# Shaping a minibinder against the arabinose operon regulatory protein

The target is the arabinose operon regulatory protein of Enterobacteriaceae.

Target sequence: MEAINESLHPPLDNRVRDACQYISDHLADSHFDIASVAQHVCLSPSRLSHLFRQQLGVSVLGWREDQRISQAKLLLSTTRMPIATVGRNVGFEDQLYFSRVFKKCTGASPSEFRAGL

Starting binder sequence: MIDEKLYKKAEKLAKEEGVDLSDVELFLVAVNIGNVQKRIFSNNLKDMIKSEEDYKKFKKVLESLKDVLNEEEKKNMEKFIKLIDKYYEKYIKQ

Here is the predicted structure of the unmutated complex.
Amino acid sequence: MEAINESLHPPLDNRVRDACQYISDHLADSHFDIASVAQHVCLSPSRLSHLFRQQLGVSVLGWREDQRISQAKLLLSTTRMPIATVGRNVGFEDQLYFSRVFKKCTGASPSEFRAGL
Amino acid sequence: MIDEKLYKKAEKLAKEEGVDLSDVELFLVAVNIGNVQKRIFSNNLKDMIKSEEDYKKFKKVLESLKDVLNEEEKKNMEKFIKLIDKYYEKYIKQ
Repeated sequence: MEAINESLHPPLDNRVRDACQYISDHLADSHFDIASVAQHVCLSPSRLSHLFRQQLGVSVLGWREDQRISQAKLLLSTTRMPIATVGRNVGFEDQLYFSRVFKKCTGASPSEFRAGL
Repeated sequence: MIDEKLYKKAEKLAKEEGVDLSDVELFLVAVNIGNVQKRIFSNNLKDMIKSEEDYKKFKKVLESLKDVLNEEEKKNMEKFIKLIDKYYEKYIKQ
């Protein structure tokens, strides 16, 4: 066992890990809210937000956004789906908003990313 | 990227049966990658299958694609076809 790797990745609170799993299970849900996550892990929304940021360094919604963009990258690189369809499949209802967030997160528009630019 | 032979067959079958190729591609990614893509696939079933006709068309396409899959991919495809069957029985057939 590599104890050094464990110290470089400090263990998450079980409730934060469970919150991440719940967010991942509902990644494309357009009606997602922080209160549902908090209820799932038996915390108030305020406590969830604080603990999540303390342990992961990002907000709950920011973490979800990062996961959505990661999945969008996968669909862009593995399928020929239209850009709007990729966005909808990962939880974005508006293609223009999806493209802006994607470019902010990755440095390239979805079409530029697919083209390898 | 989805293998070219698999993509070409999927494209042909989707057109013949009148199903959305992007929905077929989502199935193919789920077959090959698992994890989070499987969750996205499951969340989108209600948009993909709205009727008995949709169910029959999608199932026919997926069954026909098994001929170009390896053994691990076939096992994964069979699992997803069972998910579609359960969805149909619970929410459509009634």

All structures and outcomes here are computed predictions, and none has been confirmed by experiment.

## Round 1: Ser22Pro + Leu26Phe

In the binder's second helix, Ser22 grazes target Met81, Pro82 and Thr85, while Leu26 rests against Met81. In this binder, the two replacements are predicted to reduce binding sharply. No reliable complex emerges. Proline may disturb the helix, or phenylalanine may crowd the methionine, and the starting design stays.

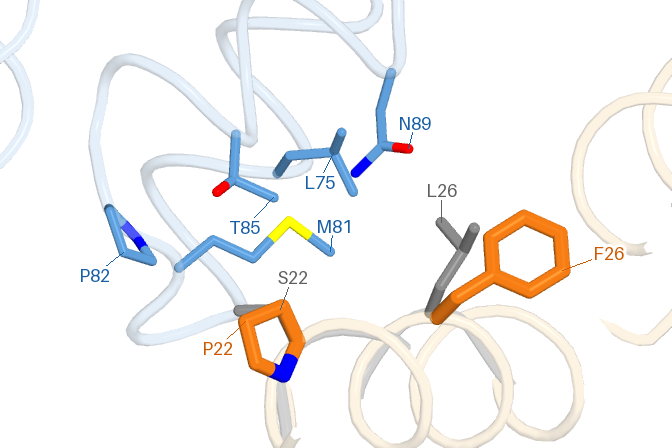
Ser22Pro + Leu26Phe laid onto the earlier pose, with old side chains gray, new ones orange and target residues, including Met81, Pro82 and Thr85, blue. Throughout, dashed lines are the polar contacts of just the one model drawn; the text counts only contacts that most of the models share.

## Round 2: Tyr7Arg + Glu25Asp

Tyr7, in the binder's first helix, lies against target Arg80. Glu25, in the second, touches target Thr79 and hydrogen-bonds to the Arg80 backbone. The variant shows much poorer predicted binding and is dropped. Its placement is uncertain, but the new arginine could repel Arg80, and aspartate, one methylene shorter than glutamate, could fall short of the backbone.

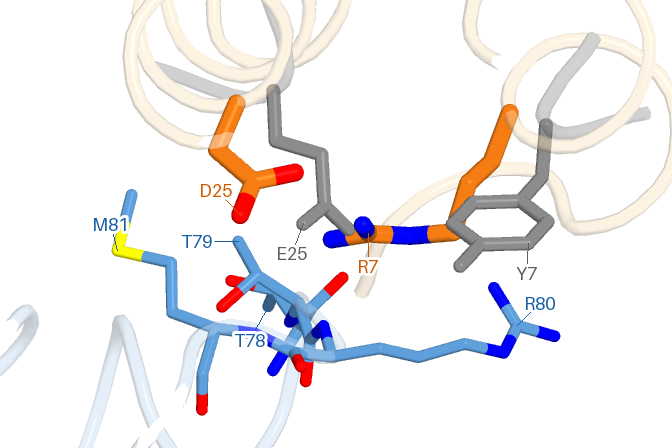
Tyr7Arg + Glu25Asp overlaid on the earlier pose beside target Thr79 and Arg80.

## Round 3: Glu25Trp + Leu26Ile + Asn44Asp

Binder Glu25 and Leu26 together hold the target loop from Thr79 to Met81, while Asn44, in the binder's third helix, brushes target Asn89. The expectation is that these replacements greatly weaken binding, so none is kept. No dependable pose results. Losing the glutamate's hydrogen bond is a plausible cause, though the three effects cannot be separated.

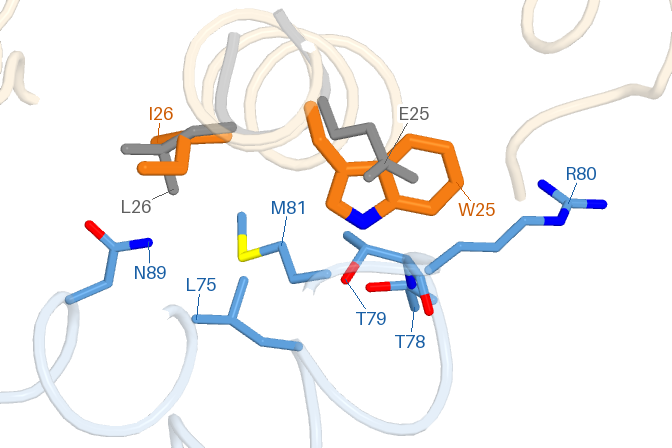
Glu25Trp + Leu26Ile laid onto the earlier pose near target Thr79, Arg80 and Met81.

## Round 4: Leu26Ala + Asn43Ser + Asn44Lys

Binder Leu26 meets target Met81. On the binder's third helix, Asn43 hydrogen-bonds to the backbone of target Asp25, and Asn44 skims target Asn89. Relative to the best design so far, this variant is predicted to bind far worse and is discarded. It has no clear docking position. Alanine may give up nonpolar contact, and serine may be too short for the hydrogen bond.

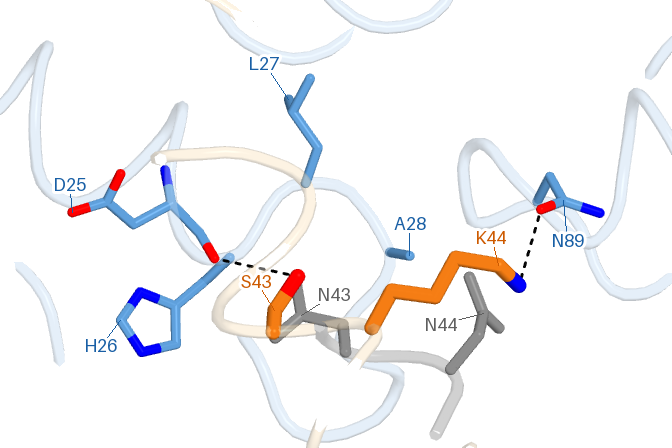
Asn43Ser + Asn44Lys with target Asp25, Ala28 and Asn89.

## Round 5: Ile2Val + Tyr7Leu

Ile2, in the binder's opening loop, shares a backbone hydrogen bond with target Thr78, and binder Tyr7 leans on target Arg80. When both are replaced, modelled binding weakens greatly, and the starting design stands. The complex is left unresolved. Valine keeps the same backbone groups, so suspicion falls on the loss of tyrosine's flat ring, a good partner for arginine.

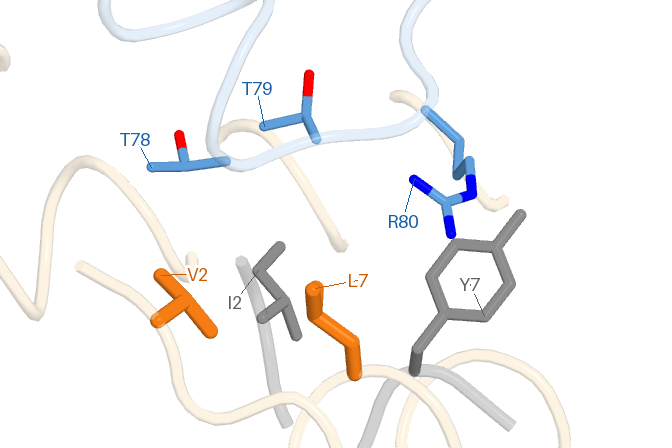
Ile2Val + Tyr7Leu beside target Thr78, Thr79 and Arg80.

## Round 6: Met1Thr + Tyr7Glu

The binder's terminal Met1 lightly touches target Ser77, Thr78 and Arg80, and its Tyr7 sits against that same arginine. Compared with the best design so far, the binder carrying these replacements shows a large loss of predicted affinity and is set aside. No trustworthy pose appears. Glutamate could in principle pair with Arg80, but opposite charge may be a poor substitute for aromatic packing.

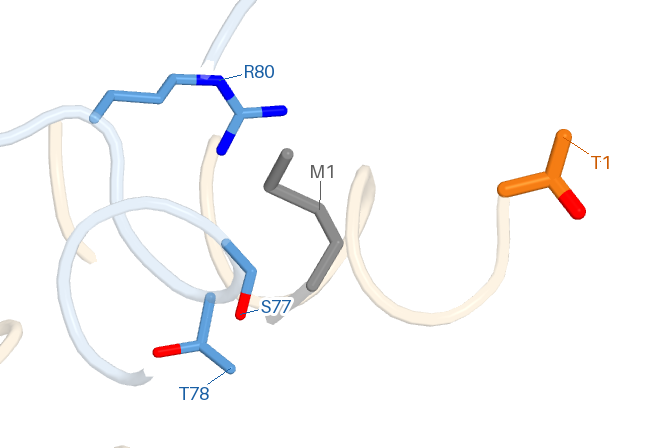
Met1Thr overlaid on the earlier pose near target Ser77, Thr78 and Arg80.

## Round 7: Ile33Gly + Val36Glu

Ile33, in the loop before the binder's third helix, contacts target Leu74. Val36, within that helix, contacts target Gln71. In this binder, the pair boosts predicted binding, and both replacements are carried forward.

Gly33 makes no lasting contact, while Glu36 hydrogen-bonds to target Ser24. Binder Tyr7 and Asn44 gain hydrogen bonds to the backbones of target Arg80 and Asn89, respectively, and binder Glu11 forms a salt bridge with Arg80. The bond from binder Ile2 to target Thr78 disappears. Glutamate may suit this polar patch better than valine, or glycine may let the helices settle differently.

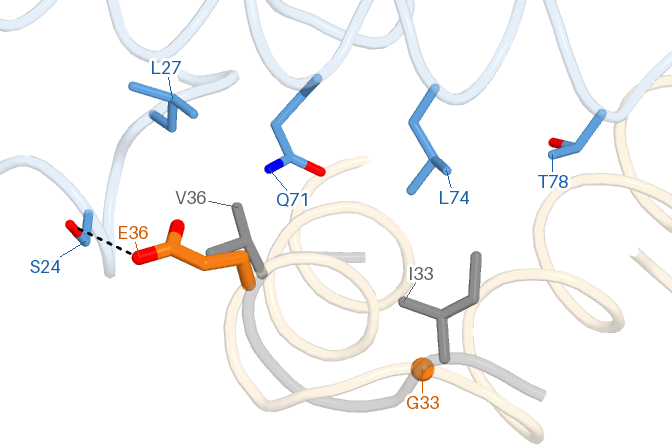
Ile33Gly + Val36Glu with target Ser24, Gln71 and Leu74.

## Round 8: Ser22Glu + Asn43Lys

Binder Ser22 now rests on target Met81, and binder Asn43 still bonds to the backbone of target Asp25. The variant shows far poorer computed binding and is not kept. It cannot be placed reliably. Glutamate may fit badly beside the methionine, and lysine may fail to reproduce the hydrogen bond of the shorter amide.

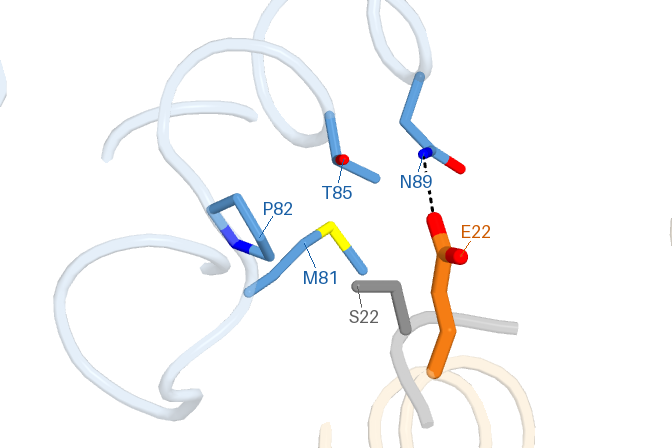
Ser22Glu near target Met81, Pro82 and Thr85.

## Round 9: Glu25Val

Binder Glu25 lies against target Thr79 and hydrogen-bonds to the Arg80 backbone. The prediction is that valine greatly weakens binding, so glutamate stays. This replacement alone is enough to leave the pose undefined. Valine's short, nonpolar side chain cannot accept a hydrogen bond, which suggests that reach and polarity both matter here, consistent with the earlier aspartate and tryptophan variants.

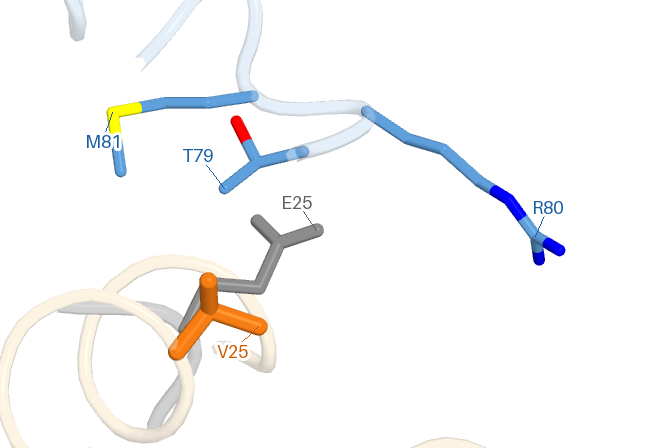
Glu25Val laid onto the earlier pose beside target Thr79, Arg80 and Met81.

## Round 10: Ser22His

Ser22 presents a small side chain from the binder's second helix to target Met81. Relative to the best design so far, Ser22His is expected to bind much worse, and serine is retained. No credible complex forms. The ring may be too bulky, or serine may support a local geometry that histidine, like proline and glutamate before it, does not.

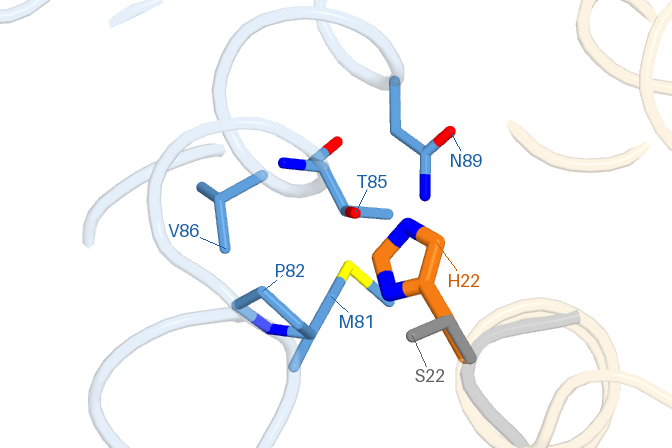
Ser22His overlaid on the earlier pose near target Met81, Pro82 and Thr85.

## Round 11: Leu26Gln + Arg39Gln + Asn43Lys

Binder Leu26 now touches target Leu75 and Asn89. Arg39, in the binder's third helix, lies along target Ser24 and Asp25 and forms a salt bridge with the latter, whose backbone bonds to binder Asn43. When all three are replaced, predicted binding falls steeply, and the variant is dropped. Its contacts are uncertain, but it gives up both a hydrophobic side chain and the charge at position 39, either of which could matter.

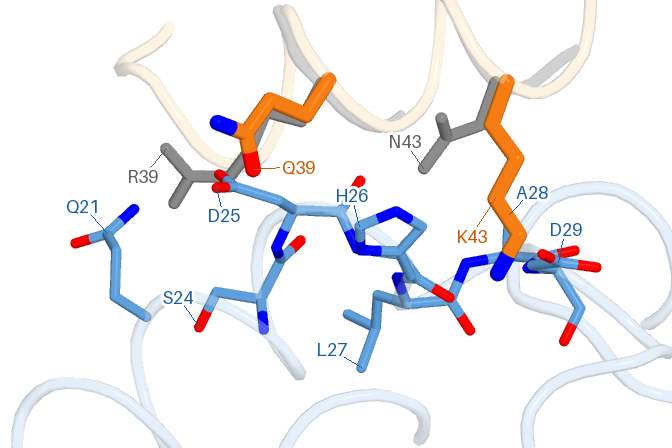
Arg39Gln + Asn43Lys laid onto the earlier pose by target Ser24 and Asp25.

## Round 12: Glu25Leu + Glu36Pro + Arg39Glu

Binder Glu25 bonds to the backbone of target Arg80, Glu36 bonds to target Ser24, and Arg39 pairs with target Asp25. Compared with the best design so far, this variant shows a large loss of modelled affinity and is discarded. No convincing pose remains. Each change is suspect: leucine removes a hydrogen-bond acceptor, proline can distort a helix, and glutamate could repel Asp25.

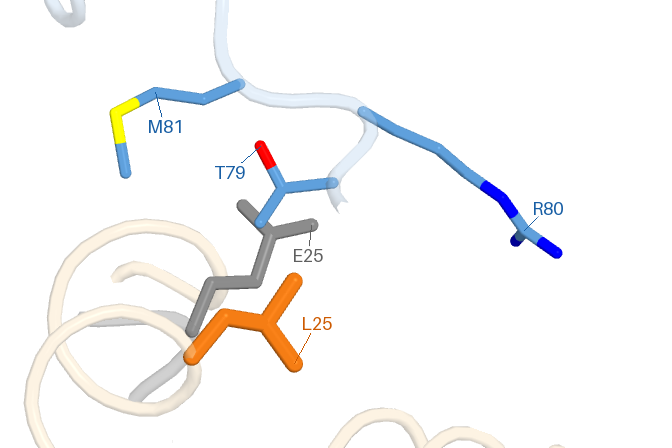
Glu25Leu overlaid on the earlier pose with target Thr79, Arg80 and Met81.

## Round 13: Glu11Arg

Glu11, in the binder's first helix, forms a salt bridge with target Arg80. In this binder, reversing the charge boosts predicted binding greatly, giving a new best design so far.

Arg11 has no persistent target contact. Binder Glu25, however, now presses against target Arg80 and bonds to the Met81 backbone, and binder Val29 reaches target Thr78. Binder Tyr7 loses its hydrogen bond to Arg80, and Leu26 leaves target Asn89. The benefit seems indirect, perhaps because releasing Arg80 lets the target loop sit closer to the binder's second helix.

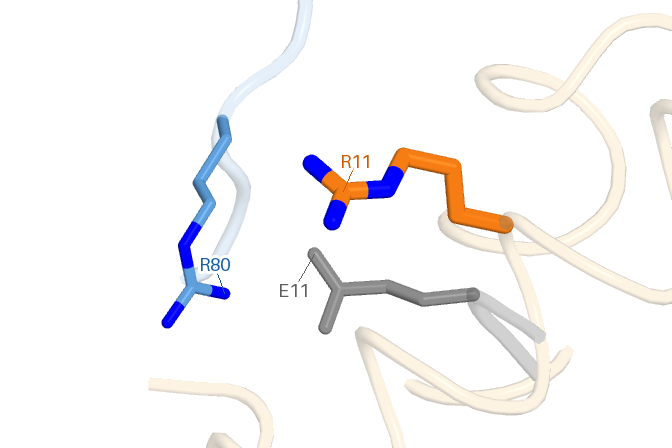
Glu11Arg with target Arg80.

## Round 14: Ile40Phe

Ile40, in the binder's third helix, nestles against target Gln71 and Leu75. The Ile40Phe variant shows much poorer predicted binding, so isoleucine stays.

The ring keeps Gln71 but trades Leu75 for target Asn89. Although binder Asn43 gains a bond to the backbone of target Asp25, binder Val29, Glu36 and Arg39 lose contacts with target Thr78, Gln71 and Ser24, respectively. The larger side chain probably fits poorly and shifts its neighbors.

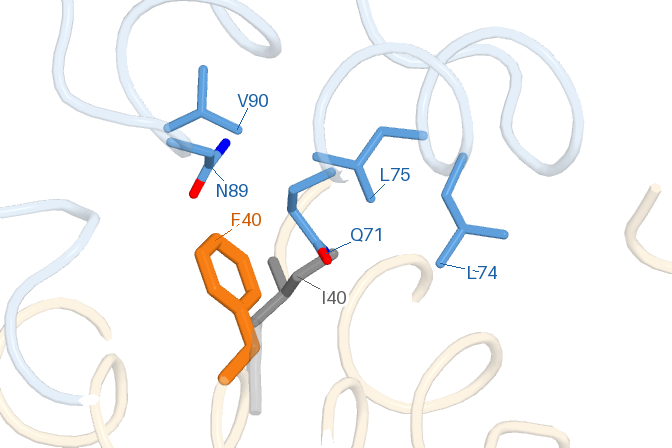
Ile40Phe among target Gln71, Leu75 and Asn89.

## Round 15: Arg11Glu + Gln37Leu + Lys57Arg

Gln37, in the binder's third helix, lies against target Leu74. Neither Arg11 in its first helix nor Lys57 in its fourth steadily touches the target. The expectation is that these replacements strengthen binding, and all three are carried forward.

Leu37 stays on Leu74, while Glu11 and Arg57 make no lasting contact, so the earlier salt bridge does not return. Binder Val29 gains target Thr79. Binder Ser22 and Glu25 lose interactions with target Met81, as does Leu26 with target Leu75. Matching leucine with leucine is an appealing explanation, but no variant tests it alone.

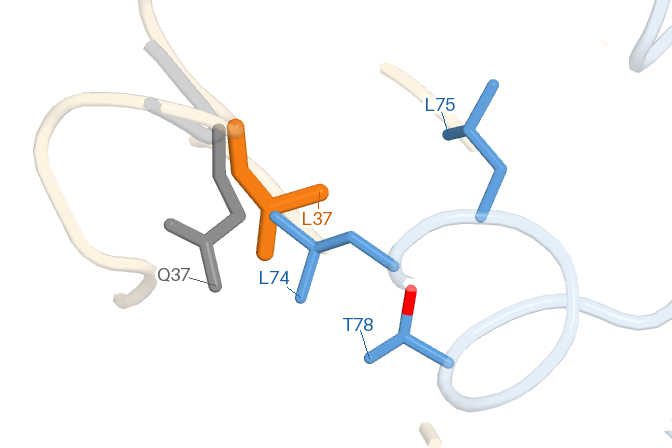
Gln37Leu beside target Leu74, Leu75 and Thr78.

## Round 16: Ile2Ala + Asn44Lys

Binder Ile2 now only grazes target Thr78 and Arg80, whereas binder Asn44 rests on target Asn89 and bonds to its backbone. When both are replaced, computed binding weakens greatly, and neither change is kept.

Ala2 has no steady contact, and Lys44 hydrogen-bonds to Asn89. Binder Glu25, Glu36 and Leu37 gain contacts with target Met81, Gln71 and Leu75, respectively, but binder Met1 leaves target Thr78, Thr79 and Arg80. A loosened terminus or the loss of asparagine's close fit may outweigh those gains.

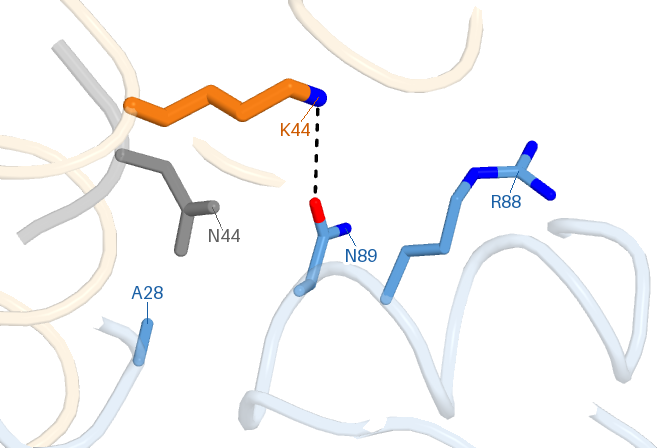
Asn44Lys near target Ala28, Arg88 and Asn89.

## Round 17: Ser22Ala + Glu25Asp + Arg39Tyr

Binder Ser22 skims target Met81, Pro82 and Thr85. Binder Glu25 holds target Thr79 and Arg80, and binder Arg39 touches target Ser24 and pairs with Asp25. Compared with the best design so far, the variant shows a large loss of predicted affinity and is dropped. With no reliable pose, the shortened acid and the missing positive charge are only plausible causes.

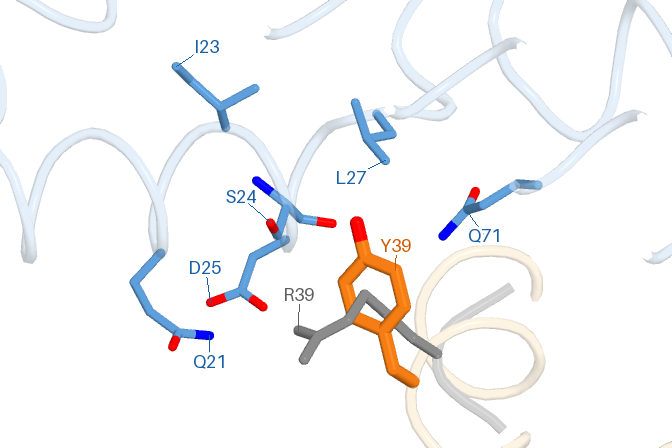
Arg39Tyr laid onto the earlier pose near target Gln21, Ser24 and Asp25.

## The final design

The best design overall comes from round 15. It differs from the start by Ile33Gly + Val36Glu + Gln37Leu + Lys57Arg, since position 11 has returned to glutamate. Its interface is confidently modelled, and its predicted binding is far better than that of the starting design.

Final binder sequence: MIDEKLYKKAEKLAKEEGVDLSDVELFLVAVNGGNELKRIFSNNLKDMIKSEEDYKRFKKVLESLKDVLNEEEKKNMEKFIKLIDKYYEKYIKQ

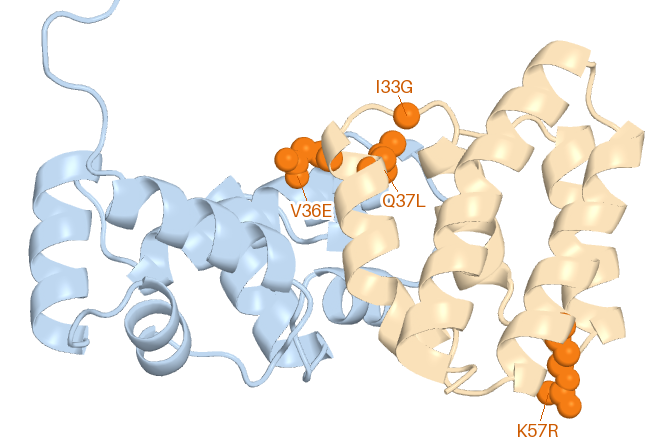
The final complex, with the target pale blue, the binder pale orange and side chains that differ from the start as orange spheres.

## What this target wants from a binder

At the target loop around Arg80, the predictions favor glutamate at binder position 25, apparently for its reach to the backbone. Around it, binder Glu4 supplies a salt bridge to Arg80, Tyr7 an aromatic face, and Met1, Leu26 and Val29 nonpolar packing. A further salt bridge from position 11 appears dispensable, while serine remains preferred at 22 despite its light contact.

Against target Leu74 and Leu75, the favored design places aliphatic side chains, Leu37 and Ile40. Polar binder residues surround them: Glu36 bonds to target Gln71, Arg39 pairs with target Asp25, and Asn43 and Asn44 bond to the backbones of target Ser24 and Asn89.

The clearest things to avoid, each tested alone, are valine at binder position 25, histidine at 22 and phenylalanine at 40. Combined replacements also argue, less firmly, against prolines in the contacting helices and against giving up Tyr7, Leu26, Arg39, Asn43 or Asn44.